Substitutions in a minibinder against a bacterial DUF3168 domain-containing protein

A loop tyrosine marks the site studied here on a bacterial DUF3168 domain-containing protein. From that loop, the site extends across strands to nearby loops and helices. The binder is a 75-residue minibinder that meets this surface with two helices.

Target sequence: MSTTLAIADAVVASLNAGGFDPPLGAVRRYQPTFELADLAALRVSVVPRSLEMTNATRATGYFDCAIDIGVQKKLDGDAEIDGLVSLVERIADHLRQKRLPTASEAAFVSIANEPVVALEHLDQHRAFTSILTVTYRVRR

Starting binder sequence: SNKPPSLNAQYLGDQIIKNTKLIPKNVEIALDPKSSLEERRDAAEIIVELTELLEHVIKEFREQMEKEIREEENQ

Here is the predicted structure of the unmutated complex.
Amino acid sequence: MSTTLAIADAVVASLNAGGFDPPLGAVRRYQPTFELADLAALRVSVVPRSLEMTNATRATGYFDCAIDIGVQKKLDGDAEIDGLVSLVERIADHLRQKRLPTASEAAFVSIANEPVVALEHLDQHRAFTSILTVTYRVRR
Amino acid sequence: SNKPPSLNAQYLGDQIIKNTKLIPKNVEIALDPKSSLEERRDAAEIIVELTELLEHVIKEFREQMEKEIREEENQ
Repeated sequence: MSTTLAIADAVVASLNAGGFDPPLGAVRRYQPTFELADLAALRVSVVPRSLEMTNATRATGYFDCAIDIGVQKKLDGDAEIDGLVSLVERIADHLRQKRLPTASEAAFVSIANEPVVALEHLDQHRAFTSILTVTYRVRR
Repeated sequence: SNKPPSLNAQYLGDQIIKNTKLIPKNVEIALDPKSSLEERRDAAEIIVELTELLEHVIKEFREQMEKEIREEENQ
């Protein structure tokens, strides 16, 4: 069983059970973005990014699993941007310092939002794109 | 020359580059006589998981590049 895939699936389950409005409809993928034709509605992707052995716990076999979460929507107008940034912050708050119900052995380490808004996607496609990277530590 | 690759293609390419670089680092740990047995086991398992992840990402990258190439040929 792939540790990274299992953690990514647990993140999907947590996001979809989180009671968000609009519903996130998160899906596991291998890239954090969708084609423009798919972005009329909010799209949330969960991407297994990497697995590394942590130097802090080398003797005990801990691994850091990084997961990217891509949040995208084609904009109907610039007024939507603030709401989508707020949604991304709520997603981060939902995950921050919490265990994943379906992978409770994984401990939250950190979450970062980079980019908060991908200006290239905004300028070229009028699409909001934001990427969160969440890291979980797992014992093997 | 042609259009630059899409941001999706660039992301997949960057992920391939990053994860591929982790494989020899873990091989070095597994082969190092100073590594504990637990460290060697963990490094070997990380190589397996990186290979499984790369298989999926490389497949996605190939499909994305072929799609972009076909779109450019149709212009």

All structures are predicted, and the binding verdicts drawn from them are computed, not measured.

The first candidate carries Q15M, and the predicted verdict is an improved binder. In helix 1, binder Q15 hydrogen-bonds to the backbone of target P48, whereas methionine lies against target V47 and R49. Nearby, binder N8 trades a hydrogen bond to target T33 for contact with F34, and binder Y11 and K18 gain packing against target R49 and S50, respectively. A flexible nonpolar side chain plausibly suits the valine and the aliphatic stem of the arginine. Q15M is carried forward.

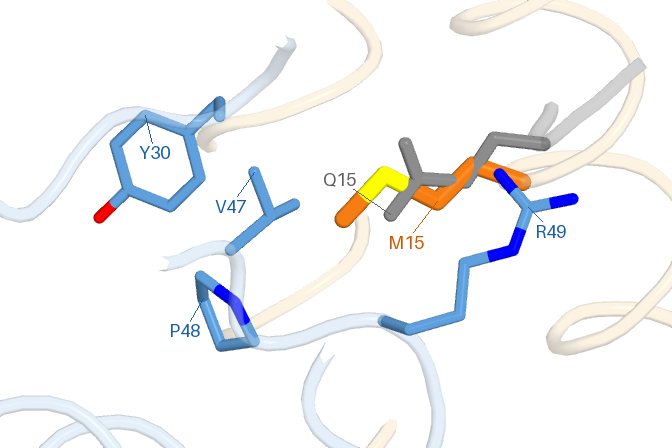
Q15M is shown with target Y30, V47, P48 and R49, with the old side chain gray, the new one orange and target residues blue. Each close-up shows one of several predicted models, with close polar atoms joined by dashes; the text counts only contacts that most of the models share.

As a result of E52F in helix 2, predicted affinity decreases. Binder E52 only grazes target S2, while phenylalanine rests against S2 and L5. The added contact does not explain the decline, and the glutamate stays.

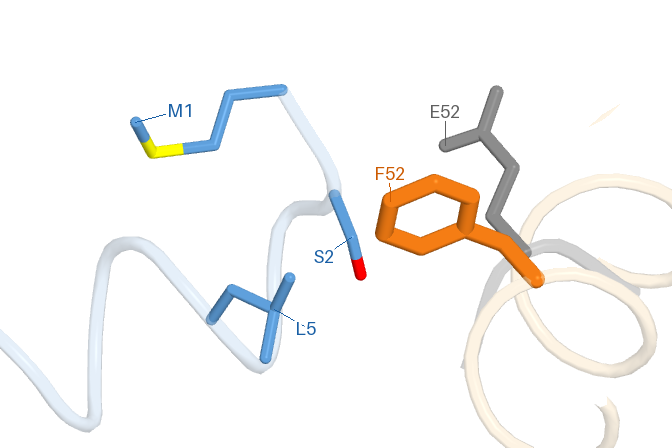
E52F is shown with target M1, S2 and L5.

The L12F candidate is compared with the best design so far, and its predicted binding is judged far worse. Binder L12, in helix 1, sits against target Q31. The variant cannot be placed reliably on the target, so its contacts are unknown. The ring may be too bulky for this spot, and leucine is retained.

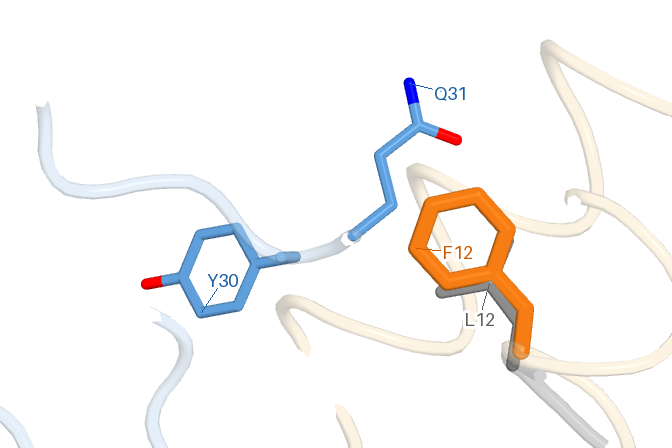
L12F is shown with target Y30 and Q31.

With Y11F applied, binding to the target is predicted to be greatly reduced. Binder Y11, in helix 1, nestles among target Q31, P32, F34, V47 and R49, with a backbone hydrogen bond to R49 and a side-chain hydrogen bond to D68. Phenylalanine lacks the hydroxyl that pairs with the aspartate. That loss is a likely cause, although the model offers no dependable pose to inspect. Tyrosine stays.

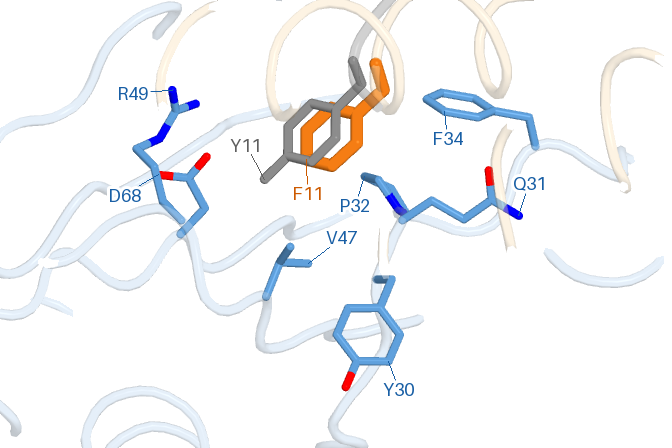
Y11F is shown with target Y30, Q31, P32, F34, V47, R49 and D68.

For the N8K/E38K candidate, the computed verdict is an impaired binder. In helix 1, binder K8 keeps the asparagine's contact with target F34 but loses Q31. In helix 2, binder E38 only brushes target R140, and K38 is similarly marginal beside A59 and R140. Binder E60 gains a hydrogen bond to target Q31, but binder Y11 loses contact with target V47 and binder E39 loses its salt bridge to target R58. Neither substitution can be blamed alone, and both are dropped.

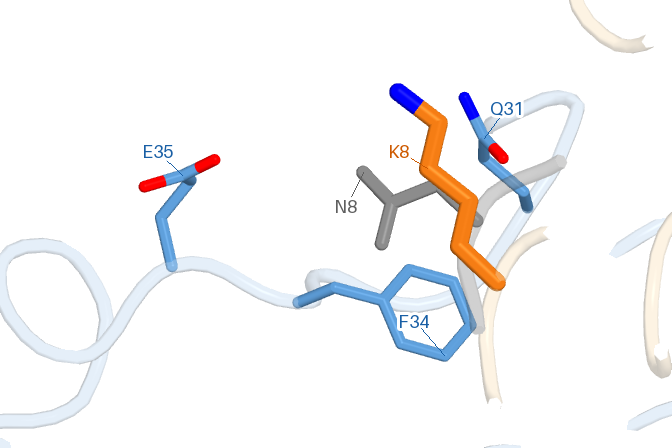
N8K is shown with target Q31, F34 and E35.

As a result of P4M/N8S, predicted affinity increases. Binder position 4 lies in a loop and has no persistent target contact before or after. Binder S8 stays against target F34 and hydrogen-bonds to Q31, where asparagine had only packed. Binder E60 also bonds to Q31, while the salt bridge from binder E39 to target R58 disappears. The contacts suggest that a small hydroxyl suits this loop of the target, but the substitutions are not tested separately. Both are carried forward.

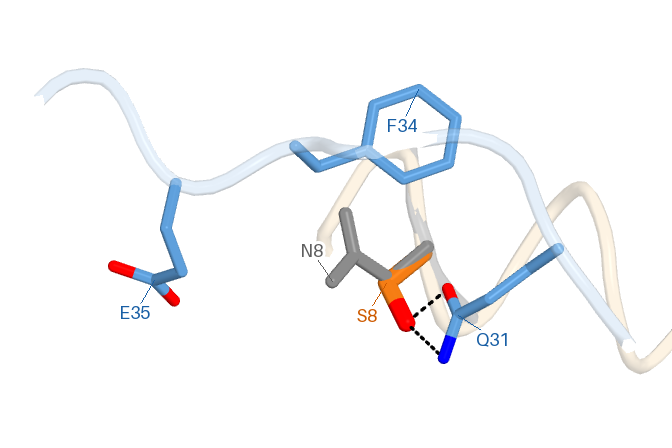
N8S is shown with target Q31, F34 and E35.

Set against the best design so far, the S8K candidate is judged far worse in predicted binding. Lysine still touches target F34 but gives up the hydrogen bond to Q31. Binder Y11 loses its packing against target V47 and R49, and binder K18 comes near the like charge of R49. A new salt bridge from binder D14 to R49 apparently does not compensate. Both lysine candidates at position 8 lose that residue's contact with Q31, suggesting a poor fit for a long cationic side chain. Serine stays.

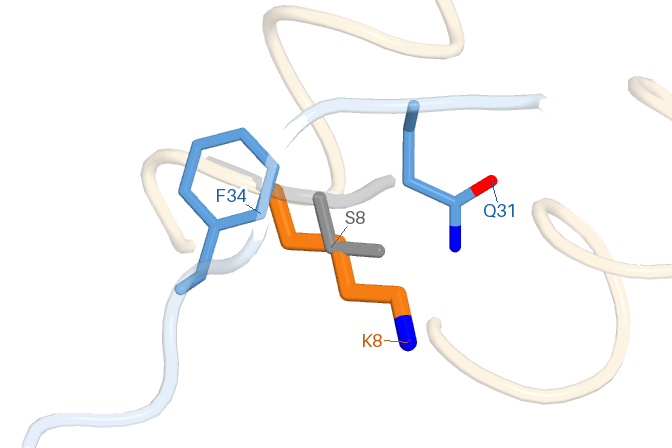
S8K is shown with target Q31 and F34.

With N26Y applied, binding is expected to be enhanced. Binder N26, in helix 1, scarcely reaches target M53. Tyrosine lies across target E52 and M53 and hydrogen-bonds to the M53 backbone. Binder I46 gains contact with target E52, although binder I29 parts from target M53 and binder Y11 from target R49. The longer side chain appears to span the gap to the strand, offering both a packing surface and a polar group. N26Y is carried forward.

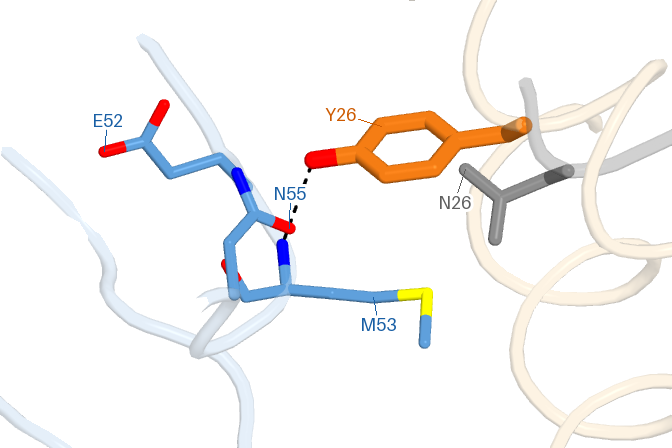
N26Y is shown with target E52, M53 and N55.

For the R41Y candidate, the predicted verdict is a roughly equivalent binder. Neither side chain at this helix 2 position engages the target consistently, which probably accounts for the tolerance. Binder E45 gains packing against target R140, while binder E38 and E39 lose theirs against target T60. The substitution is not kept.

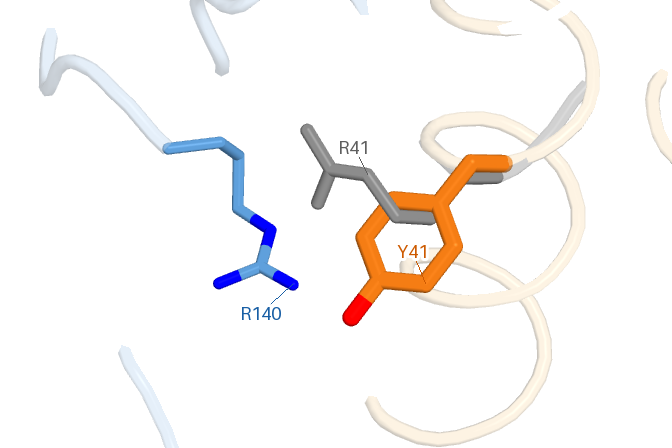
R41Y is shown with target R140.

As a result of L53H, modelled affinity decreases. Binder L53, in helix 2, rests against target Y30 and P48. Histidine keeps those contacts and adds hydrogen bonds to the backbone of target P48 and R49. However, binder M15, K18 and L50 lose their packing against target V47, S50 and L51, respectively. The cost of burying a polar ring and disturbing its neighbours may outweigh the new bonds. Leucine is retained.

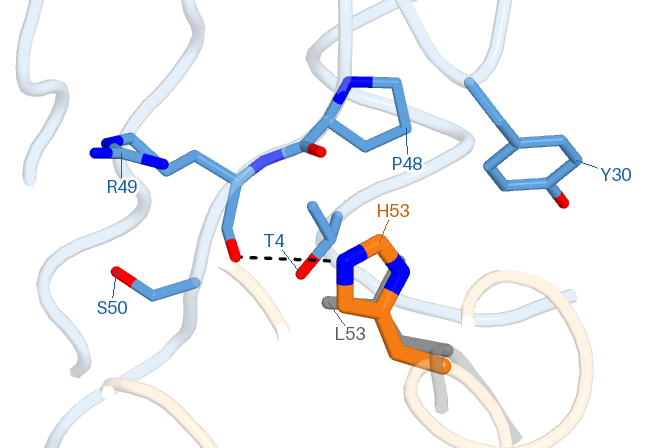
L53H is shown with target T4, Y30, P48, R49 and S50.

The Y26R candidate is weighed against the best design so far, and its computed binding is judged worse. Arginine merely skims target M53, losing the tyrosine's packing against target E52 and M53 and its bond to the backbone. Binder E38 and E39 also lose contacts with target T60, although binder Y11 gains some with target R49. Length alone seems insufficient at position 26, and tyrosine stays.

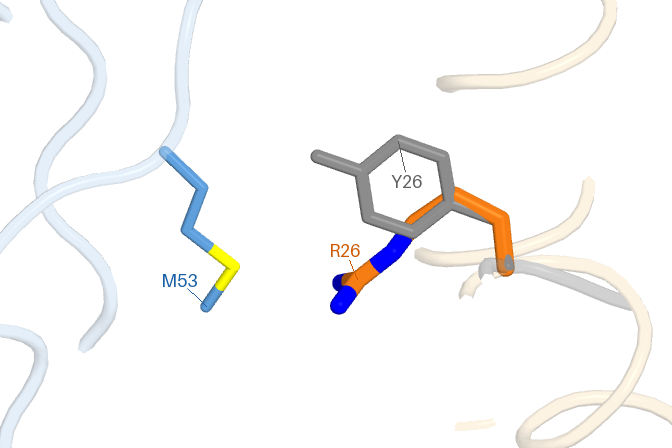
Y26R is shown with target M53, with the old binder laid onto the new pose.

With E60R applied, binding is predicted to be reduced. Binder E60, in helix 2, lies against target Y30 and hydrogen-bonds to Q31, whereas arginine keeps only the Y30 contact. Binder Y11 and K18 also lose packing against target V47 and S50, respectively. A carboxylate can accept a hydrogen bond from the glutamine amide and an arginine side chain cannot, which may explain the decline. Glutamate is retained.

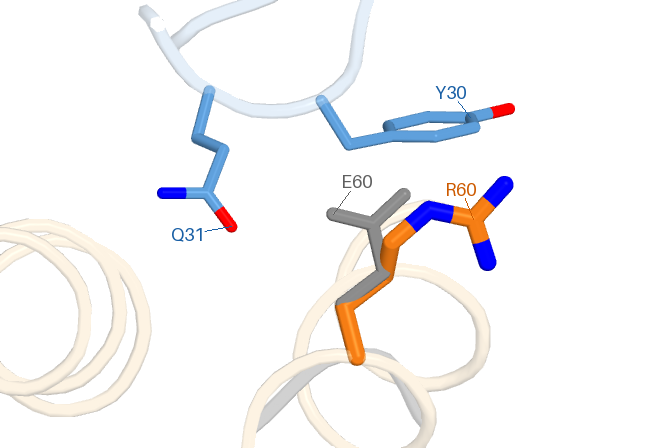
E60R is shown with target Y30 and Q31.

For the L12I/E60V candidate, the modelled verdict is an impaired binder. Binder I12 touches target Q31 as leucine does, while binder V60 stays against target Y30 but cannot hydrogen-bond to Q31 through its side chain. The missing bond echoes E60R, though a cost from the branched shape of isoleucine cannot be excluded. Neither substitution is kept.

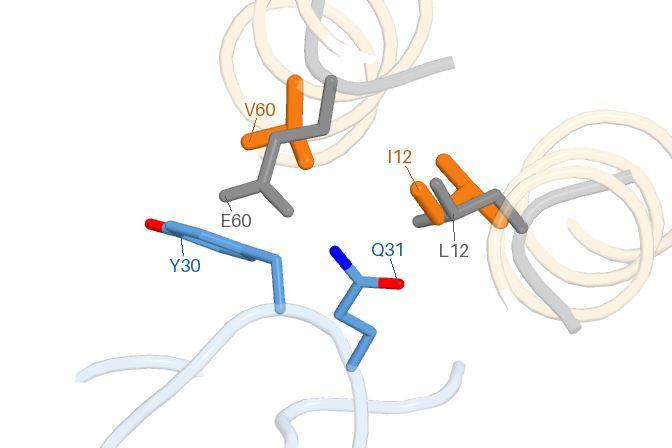
L12I/E60V is shown with target Y30 and Q31.

As a result of E60Y, predicted affinity decreases. Tyrosine also preserves contact with target Y30 without bonding to Q31, and binder E45 gains packing against target R140. Basic, aliphatic and aromatic replacements at binder position 60 all lose the same bond, supporting the inference that packing against Y30 is not enough. Glutamate stays.

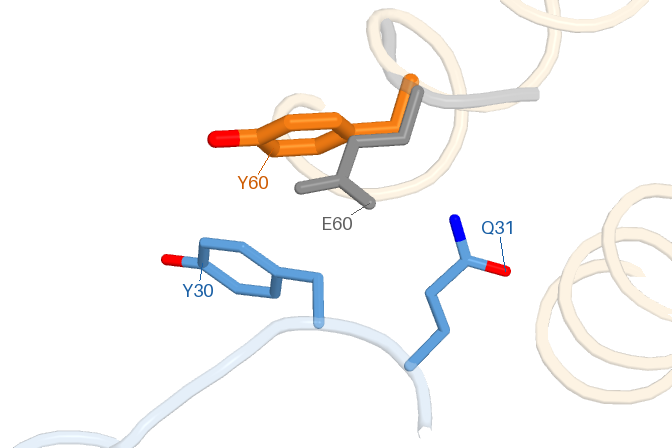
E60Y is shown with target Y30 and Q31.

Compared with the best design so far, the Y26F/D42E candidate is judged worse in predicted binding. Binder F26 lies against target M53 and F63, losing both target E52 and the bond to the M53 backbone. In helix 2, binder D42 hydrogen-bonds to the backbone of target G61, whereas the longer E42 forms a salt bridge with target R140. Either lost backbone bond could matter, as could the contacts that binder E38 and E39 lose with target T60. Both substitutions are dropped.

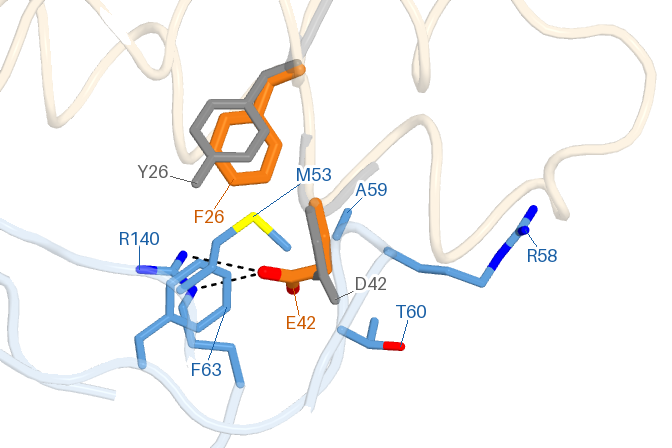
Y26F/D42E is shown with target M53, R58, A59, T60, F63 and R140, with the old binder laid onto the new pose.

With K18H applied, binding is expected to be about maintained. Binder K18, in helix 1, leans on target S50, while histidine makes only glancing contact with target S50 and E52. Binder E45 gains packing against target R140. The lysine's contact appears to contribute little, but the substitution offers no clear gain and is not kept.

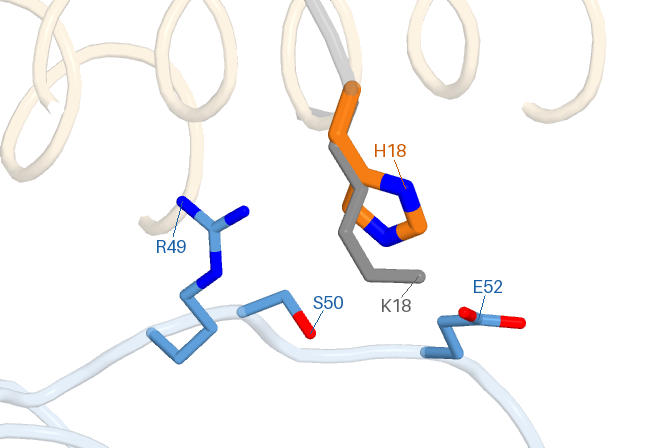
K18H is shown with target R49, S50 and E52.

For the Y11F/A43I candidate, the predicted verdict is a severely impaired binder. Binder F11 keeps the ring contacts with target Q31, P32, F34 and V47 but lacks the hydrogen bond to D68. In helix 2, binder I43 settles against target M53, which alanine hardly reaches. Binder K18 and E38 lose contact with target S50 and T60, respectively. Because Y11F alone also causes a large predicted decline, the missing hydroxyl is the likelier cause, and the effect of A43I remains unresolved. Neither is kept.

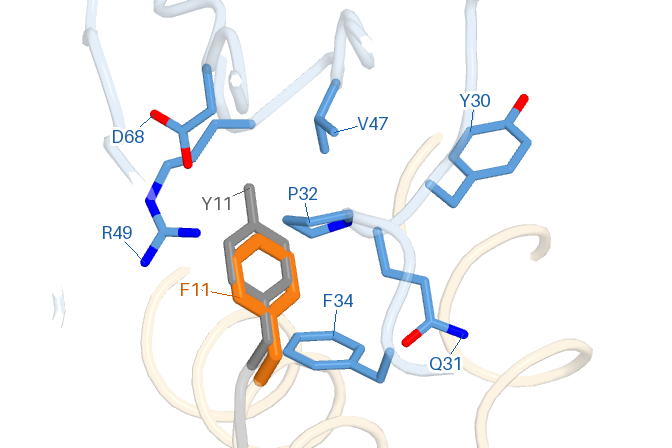
Y11F is shown with target Y30, Q31, P32, F34, V47, R49 and D68.

The best design overall carries P4M/N8S/Q15M/N26Y. It is predicted to bind far better than the starting design, and its interface is modelled with confidence.

Final binder sequence: SNKMPSLSAQYLGDMIIKNTKLIPKYVEIALDPKSSLEERRDAAEIIVELTELLEHVIKEFREQMEKEIREEENQ

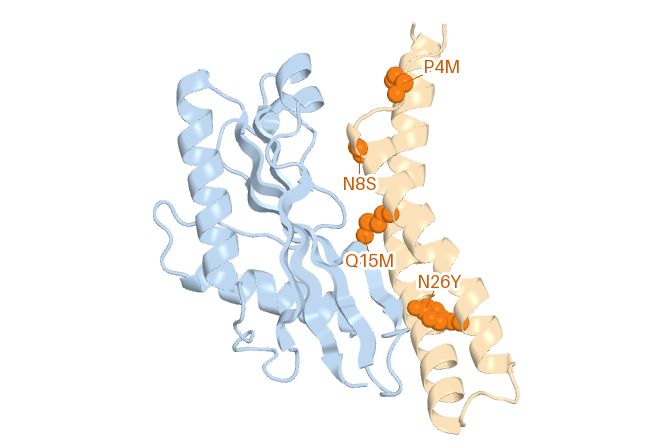
The whole final complex is shown with the target pale blue, the binder pale orange and the side chains that differ from the start as orange spheres.

On helix 1, the predictions favor tyrosines that both pack and hydrogen-bond: binder Y11 lies against the target loop from Q31 to F34 and bonds to D68, while binder Y26 covers target E52 and M53 and bonds to the strand backbone. They also favor a flexible nonpolar methionine at binder position 15 against target V47 and R49, and leucine at position 12 beside target Q31. A small polar serine fits position 8, although its gain is seen only together with P4M.

On helix 2, the predictions favor leucine at position 53 against target Y30 and P48, and glutamate at position 60 as a partner for target Q31. Binder I46 packs along the target strands, and binder E45 and E49 form salt bridges with target R140, though these positions are untested. Binder positions 41 and 18 tolerate the substitutions tried. The changes to avoid in the binder are removal of the Y11 hydroxyl, phenylalanine at 12 or 52, lysine at 8, arginine at 26, histidine at 53, and replacements at 60 that give up the bond to target Q31.